# An antibody Fv against a Ner winged-helix protein

The target is a Ner winged helix-turn-helix DNA-binding domain-containing protein from Eubacteriales, possibly just one domain of it.

Target: MGKSDSTGKGMKPEEIRAAMYLNRVKLKDIANDAGVSIGRIHQVIYKIGRNKGYRIRPYIAKAIGKTVEEVWPDETNKESGEACQRACL

Starting Fv: VH: QVQLVQSGGGLVQPGGSLRVSCAASGFKLSNLSMDWVRQAPGKGFEWVGRSGGKLDNYTTEYAASVRGRFTISRHTSEDLLYLELNTVKTEDTAVYFCARLFEYDDDDDGVGYIIEIWGQGTMVTVSS VL: DIQMTQSPSSVSASVGDRVIITCRASQGINSFLAWYQQKPGRAPRLLIYDADLLDSGVPSRFSGRGSGTEFTLTINSLQPEDFATYYCQQGKGKALTFGGGTKVEIK

Here is the predicted structure of the unmutated complex.
């Protein structure tokens, strides 16, 4: 079984749900742990709407035994982190 | 199947007190943020307050119009949310709704809320 | 608090009509806006959240648009079950605030 490396590609929603199945974790378990609705967890996993759920992502990643960076490589930080206009100077 | 079931309410004299209850059915209150919102007869909605969950560091917030007179509390193991109305005024006459919030965050401004599920409403009438 | 101004306060319409309802926020609220439908004697029902996303089970004849301070709810081809009062609600501020409502009545 070839295990894919996690070289910054992250995980697709289907892969997150599969990992949840393998870890025997349901949306409701993550929602309760994070203090948010089930719908909120679903929206963060499936990238619904404009809200990225940065406070929620750690709970999802923990539930499937991954780091946040393994699941959601920070595309915004990689491109705009060094272009920040405030304290970076 | 997921719903909020309310009880309590009724008639109360100005200056009196009463309690409205809200039971979560099909889910756990746990660490969720919950609101109370009211609707005066024939009018729109007014936010009453919030029982903050985990993302709100369990703080309770009140609208200025009710602060000091109303108390929001919860019995977490029983999945109950309460609103105690004290020192009521005729202006407090309304249908009171409990609300389960849908949370979202914005990189710039923190957490915002939309009401995902409403309870059925409980009429409180303050008679003069 | 963020004030929400909703217009019109009422509209008379026939089945099949297009109905457009507008909300304006007193300051920018990004897309933190929801639309609710309320029938007499009932709790409101969530229709639209995040300005333009339909809640589960909401018919596609409903649509939302807007960001910042100006938002619209559109009902394409009004149906008999759509006669109700509609409210917008902002969720960016600490206190939730609501538009004054729009009663959609049968003509």
């Amino acid at each position: 079984m070839g295990k894919s490396d996690s070289t910054g590609k992250g995980m697709k929603p289907e892969e997150i749900r599969a990992a949840m199945y393998l870890n025997r974790v349901k949306l409701k378990d993550i929602a309760n742990d994070a203090g948010v609705s089930i719908g909120r967890i679903h929206q963060v996993i499936y990238k619904i709407g404009r809200n990225k759920g940065y406070r929620i992502r750690p709970y999802i990643a923990k539930a499937i035994g991954k780091t946040v960076e393994e699941v959601w490589p920070d595309e915004t930080n990689k491109e705009s982190g060094e272009a920040c206009q405030r304290a970076c100077l | 199947q997921v719903q909020l079931v309310q009880s309590g309410g009724g008639l109360v004299q100005p200056g009196g007190s009463l309690r409205v209850s809200c039971a979560a059915s099909g889910f756990k209150l746990s660490n969720l943020s919950m609101d109370w919102v009211r609707q005066a007869p024939g009018k729109g909605f007014e936010w009453v307050g919030r029982s903050g969950g985990k993302l709100d560091n369990y703080t309770t917030e009140y609208a200025a119009s009710v602060r000091g007179r109303f108390t929001i509390s919860r019995h977490t193991s029983e999945d109950l949310l309460y609103l105690e109305l004290n020192t009521v005024k005729t202006e407090d006459t309304a249908v009171y709704f409990c609300a389960r919030l849908f949370e979202y965050d914005d990189d710039d401004d923190g957490v915002g809320y939309i009401i995902e599920i409403w309870g059925q409403g409980t009429m409180v009438t303050v008679s003069s | 608090d963020i004030q929400m101004t909703q217009s019109p306060s009422s509209v008379s319409a026939s089945v099949g009509d297009r109905v457009i309802i507008t909300c304006r926020a007193s300051q920018g609220i990004n897309s933190f806006l929801a639309w609710y439908q309320q029938k007499p004697g009932r709790a409101p029902r969530l229709l639209i959240y995040d300005a333009d996303l339909l809640d589960s089970g909401v018919p596609s004849r409903f649509s939302g648009r807007g960001s910042g301070t100006e938002f619209t709810l559109t009902i394409n081809s009004l149906q008999p079950e759509d006669f109700a009062t509609y409210y917008c609600q902002q969720g960016k501020g600490k206190a939730l605030t609501f538009g004054g409502g729009t009663k959609v009545e049968i003509k």

The site spans helix residues Ala31 to Ala34, Arg40, Gln43 and Tyr59, and loop residues Gly35 to Ser37, Gly49 to Arg55 and Lys78. Binder residues carry H: (heavy) or L: (light), target residues have no prefix, and numbering is sequential along each chain. Each trial changes the template, meaning the best design so far. All structures and binding effects here are computed, not measured.

## CDR-H3 and the light-chain loops

Trial 1 combines H:F102D in CDR-H3 with L:F32Y in CDR-L1. The starting Fv has no reliable pose, so neither phenylalanine has known contacts. For predicted binding, the pair is strongly beneficial, and it enters the template. H:Asp102 hydrogen-bonds to the side chain and backbone of Ser37 and forms a salt bridge with Arg40, while L:Tyr32 makes no lasting contact. The aspartate looks like the anchor, although the changes are not tested separately.

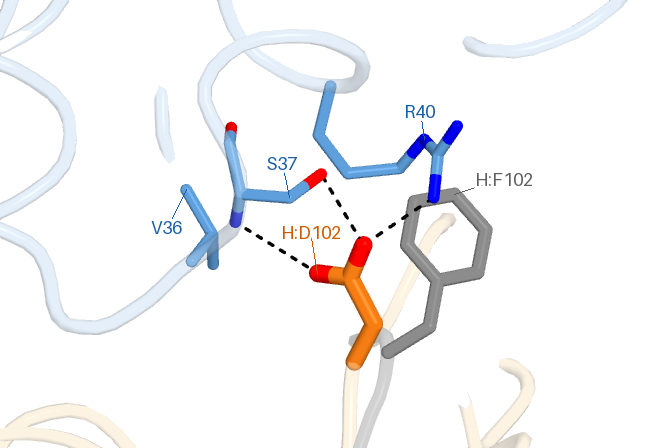
H:F102D near Val36, Ser37 and Arg40, with the old binder laid onto the new pose (old side chain gray, new orange, target residues blue). The close-ups each come from a single predicted structure, whose polar contacts are dashed; the description keeps to bonds found in a majority of the models.

Trial 2 makes H:D109P at a CDR-H3 residue with no consistent target contact. Predicted binding moves sharply downward, and the template stands. The variant has no dependable pose. Proline restricts the backbone and may distort the loop.

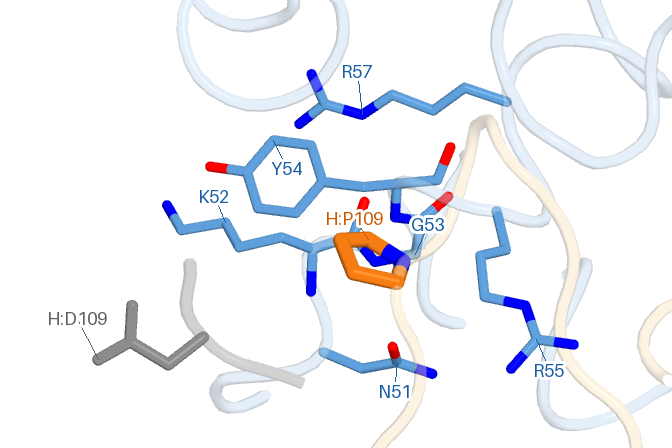
H:D109P near Asn51 to Arg55 and Arg57, with the variant laid onto the earlier pose.

Trial 3, L:D52Y, replaces a CDR-L2 aspartate that forms a salt bridge with Arg50. This likely makes the Fv a looser binder than the template. Tyrosine rests against Arg50, but the salt bridges from L:Asp50 to Arg50 and H:Glu103 to Arg55 also disappear. Ring contact seems a poor substitute for charge pairing.

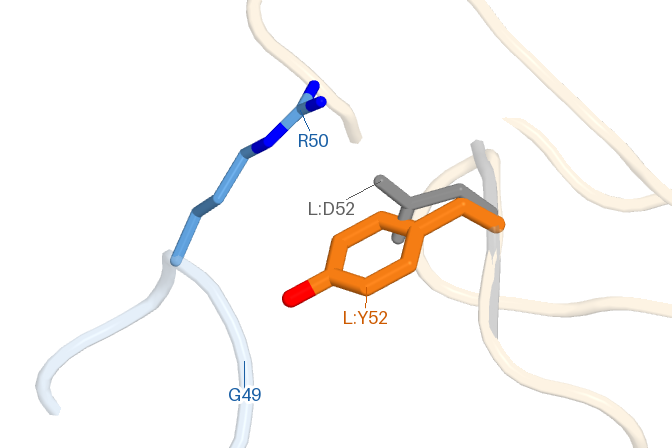
L:D52Y near Gly49 and Arg50, with the old binder laid onto the new pose.

## Around Arg55, Ser37 and Arg50

Trial 4 is H:L55H in CDR-H2, where leucine lies against Arg55 and Tyr59 and hydrogen-bonds to Arg55 through its backbone. The expected effect on affinity is detrimental. Histidine still touches and hydrogen-bonds to Arg55, but the Tyr59 contact goes, as does the salt bridge from H:Asp56 to Arg55. Leucine's nonpolar shape probably fits this surface better.

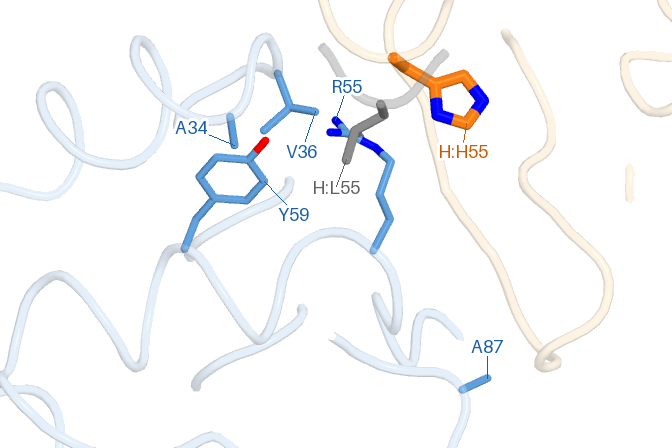
H:L55H near Ala34, Val36, Arg55 and Tyr59.

Trial 5 pairs H:D102W with L:S31A. The aspartate holds Ser37 and Arg40, while the CDR-L1 serine only grazes Arg50. The computed result is a large loss relative to the template, and no reliable pose emerges. A bulky, uncharged ring in place of the aspartate is the likelier cause, though the alanine may contribute.

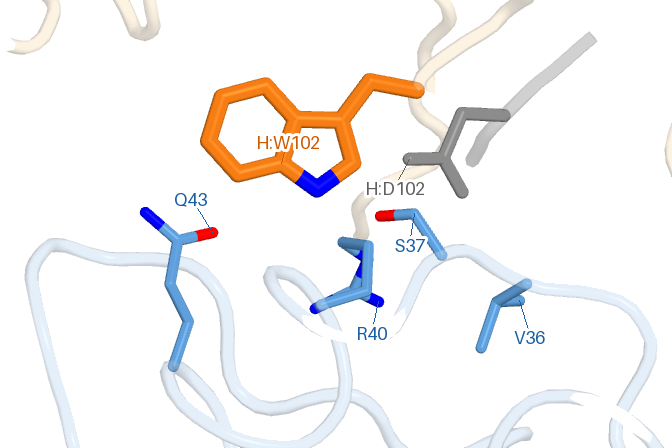
H:D102W near Val36, Ser37, Arg40 and Gln43.

Trial 6 combines H:D102N, at the same Ser37 and Arg40 contact, with H:Y113G, at a CDR-H3 tyrosine that brushes Arg55. For predicted binding, the pair is strongly detrimental, and the pose again becomes uncertain. Asparagine keeps aspartate's size without its charge, and glycine may loosen the loop. Either could be responsible.

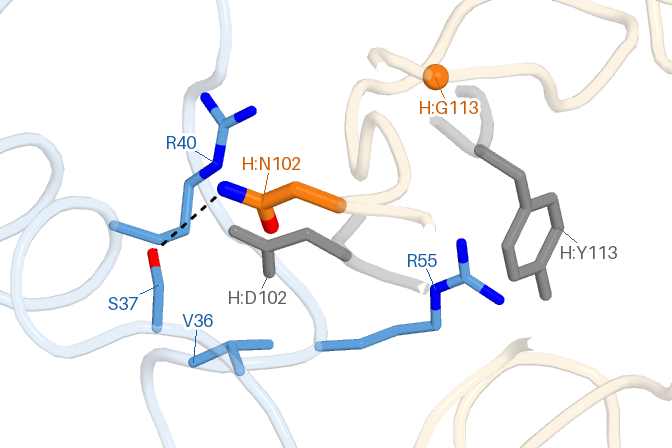
H:D102N and H:Y113G with Val36, Ser37, Arg40 and Arg55.

Trial 7 makes L:D50L in CDR-L2, where aspartate engages Arg50 through a salt bridge and a hydrogen bond from its own backbone. Predicted binding moves downward. Leucine keeps the backbone bond but cannot pair with the charge, and H:Asp102 loses its salt bridge to Arg40. Arg50 again appears to favor acidic partners.

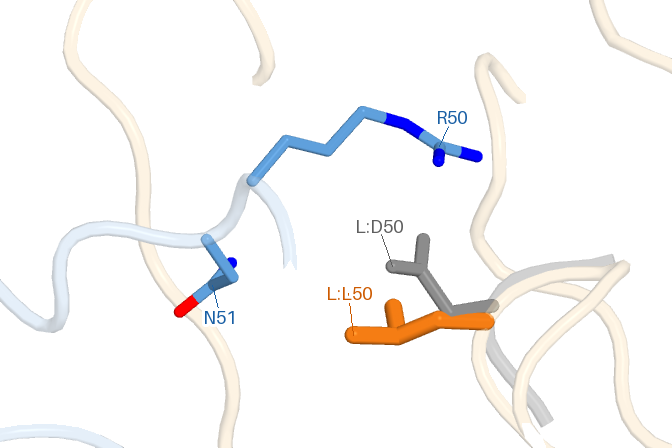
L:D50L near Arg50 and Asn51.

## The heavy-chain loops

Trial 8, H:L55T, revisits the leucine against Arg55 and Tyr59. It likely yields a looser binder than the template. Like histidine, threonine hydrogen-bonds to Arg55 but gives up Tyr59 and the neighboring H:Asp56 salt bridge. Two differently sized polar residues thus suggest that nonpolar contact matters here.

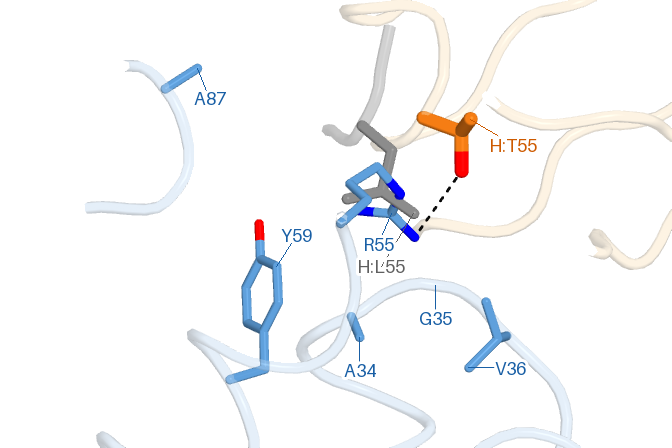
H:L55T near Ala34 to Val36, Arg55 and Tyr59.

Trial 9 is H:N57G, at a CDR-H2 asparagine with no persistent target contact. The expected effect on affinity is beneficial, and the change joins the template. Glycine makes no steady contact either. H:Lys54 gains a hydrogen bond to the Asp33 backbone, but that bond also appears in poorer variants, so contacts alone do not explain the gain. Glycine may ease the loop's turn.

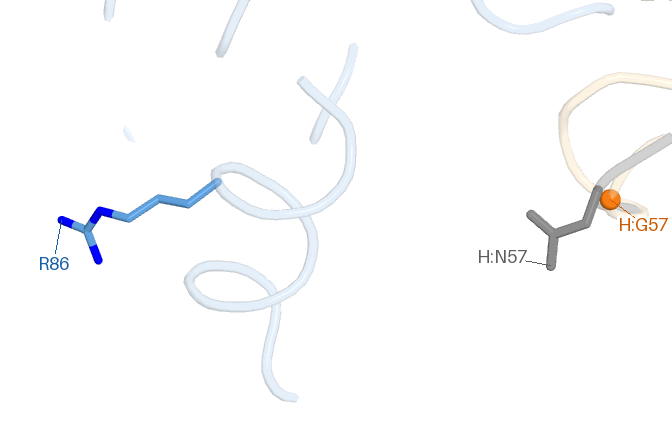
H:N57G shown with the target's Arg86.

Trial 10, H:D102E, lengthens the acid that holds Ser37 and Arg40. The computed result is a loss relative to the template. Glutamate keeps a hydrogen bond to Ser37 and touches Arg40, but loses the salt bridge and the bond to the Ser37 backbone. Charge alone seems insufficient, and the extra methylene probably misplaces the carboxylate.

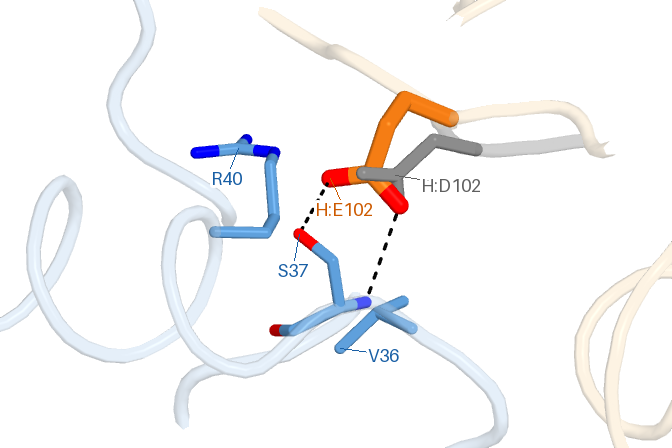
H:D102E near Val36, Ser37 and Arg40.

Trial 11 makes H:L32F in CDR-H1, where leucine sits against Gly35 and Val36. For predicted binding, the change is strongly beneficial, and it is carried forward. Phenylalanine keeps those contacts and also reaches Asn32, although H:Asp105 lets go of Gly53 and the Tyr54 backbone. The broad ring plausibly covers more of the surface that glycine leaves open.

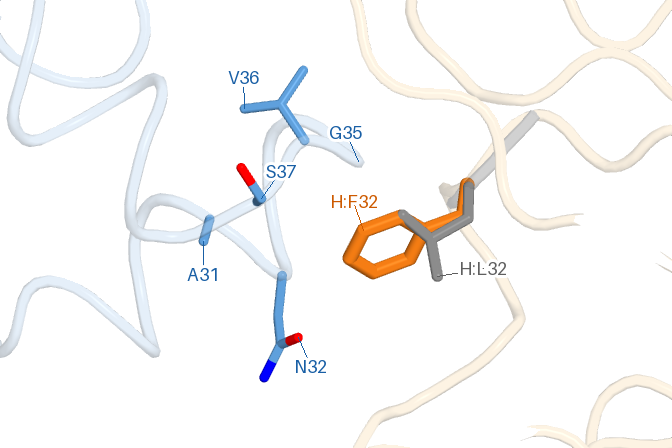
H:L32F near Ala31, Asn32 and Gly35 to Ser37.

Trial 12 combines H:L55M, at the leucine against Arg55 and Tyr59, with H:D109P, at the aspartate lacking steady contacts. Predicted binding moves sharply downward, and the pose is unresolved. The proline did the same alone in trial 2, so little can be inferred about methionine.

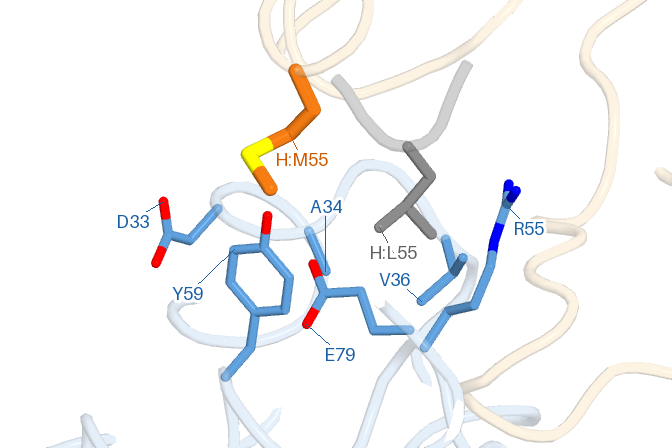
H:L55M near Asp33, Ala34, Arg55 and Tyr59, with the variant laid onto the earlier pose.

## Around Arg40 and the Gly49 to Asn51 loop

Trial 13, H:E116F, replaces a CDR-H3 glutamate that forms a salt bridge with Arg40. This likely makes the Fv a much looser binder than the template. Phenylalanine lies against Arg40, and L:Asp50 switches its salt bridge from Arg50 to Arg40. Removing one acid appears to disturb the pairing at both arginines.

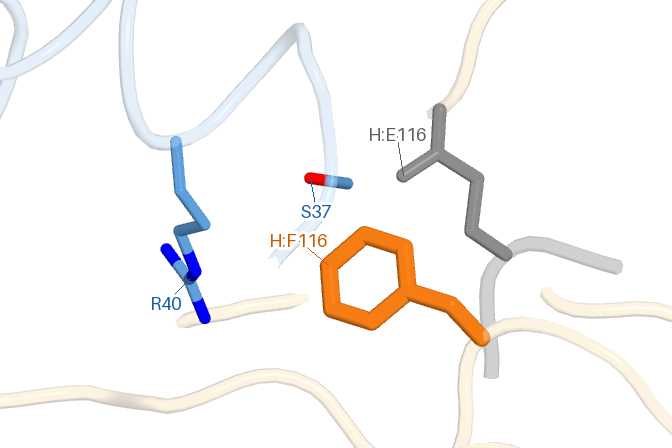
H:E116F near Ser37 and Arg40.

Trial 14 is H:Y104L, at a CDR-H3 tyrosine touching Asn51. Essentially no effect on affinity is expected, and the template keeps its tyrosine. Leucine also touches Asn51, while H:Asp106 gains a salt bridge to Arg50 and H:Glu103 loses contact with Val36. The ring and hydroxyl seem dispensable.

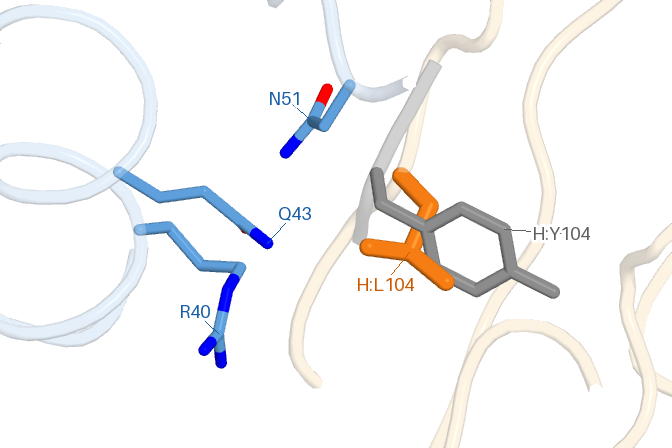
H:Y104L with Arg40, Gln43 and Asn51.

Trial 15 makes L:L53K in CDR-L2, where leucine rests against Gly49. The computed result is a large loss relative to the template. Lysine gives up that contact and brings a positive charge close to Arg50, so repulsion is a likely cause.

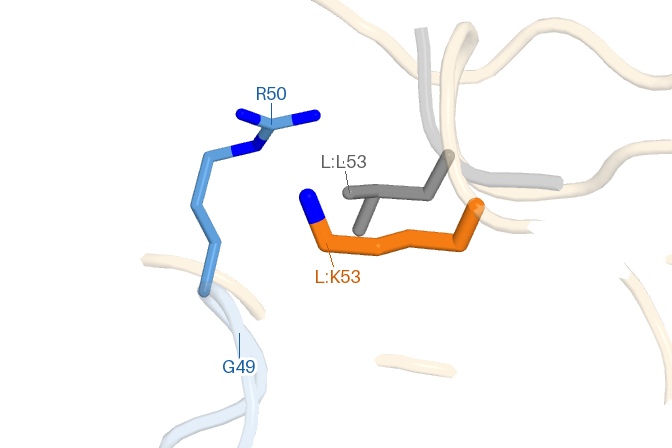
L:L53K near Gly49 and Arg50.

## The assembled interface

The best design comes from trial 11 and carries H:L32F, H:N57G, H:F102D and L:F32Y. It has a confidently modelled interface and is predicted to bind far better than the start.

Final Fv: VH: QVQLVQSGGGLVQPGGSLRVSCAASGFKLSNFSMDWVRQAPGKGFEWVGRSGGKLDGYTTEYAASVRGRFTISRHTSEDLLYLELNTVKTEDTAVYFCARLDEYDDDDDGVGYIIEIWGQGTMVTVSS VL: DIQMTQSPSSVSASVGDRVIITCRASQGINSYLAWYQQKPGRAPRLLIYDADLLDSGVPSRFSGRGSGTEFTLTINSLQPEDFATYYCQQGKGKALTFGGGTKVEIK

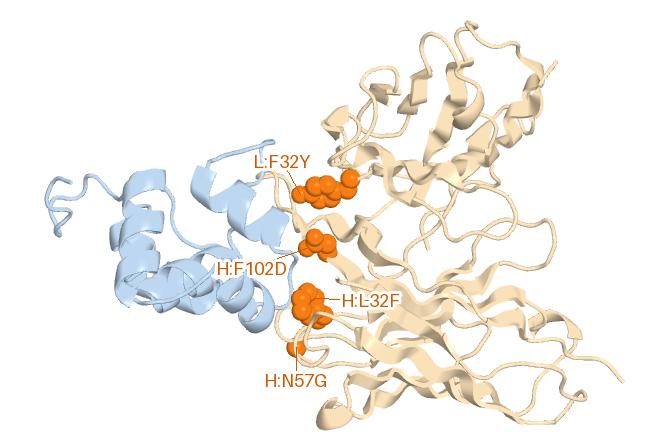
The final complex, with the target pale blue, the binder pale orange and side chains that differ from the start as orange spheres.

The predictions favor well-placed acids facing this target's arginines: H:Asp102 and H:Glu116 at Arg40, and L:Asp50 and L:Asp52 at Arg50. At H:102 they favor aspartate specifically, which also holds Ser37. H:Asp56 and H:Glu103 pair with Arg55, H:Asp107 with Lys78 and H:Lys54 with Asp33, though these positions are untested.

Among these charges, the predictions favor nonpolar contacts: phenylalanine at H:32 over Asn32, Gly35 and Val36, leucine at H:55 against Arg55 and Tyr59, and leucine at L:53 against Gly49. Glycine suits H:57, and H:104 accepts tyrosine or leucine. They argue against trading the arginine-facing acids for hydrophobic residues, placing a positive charge beside Arg50, and putting histidine or threonine at H:55 or proline at H:109.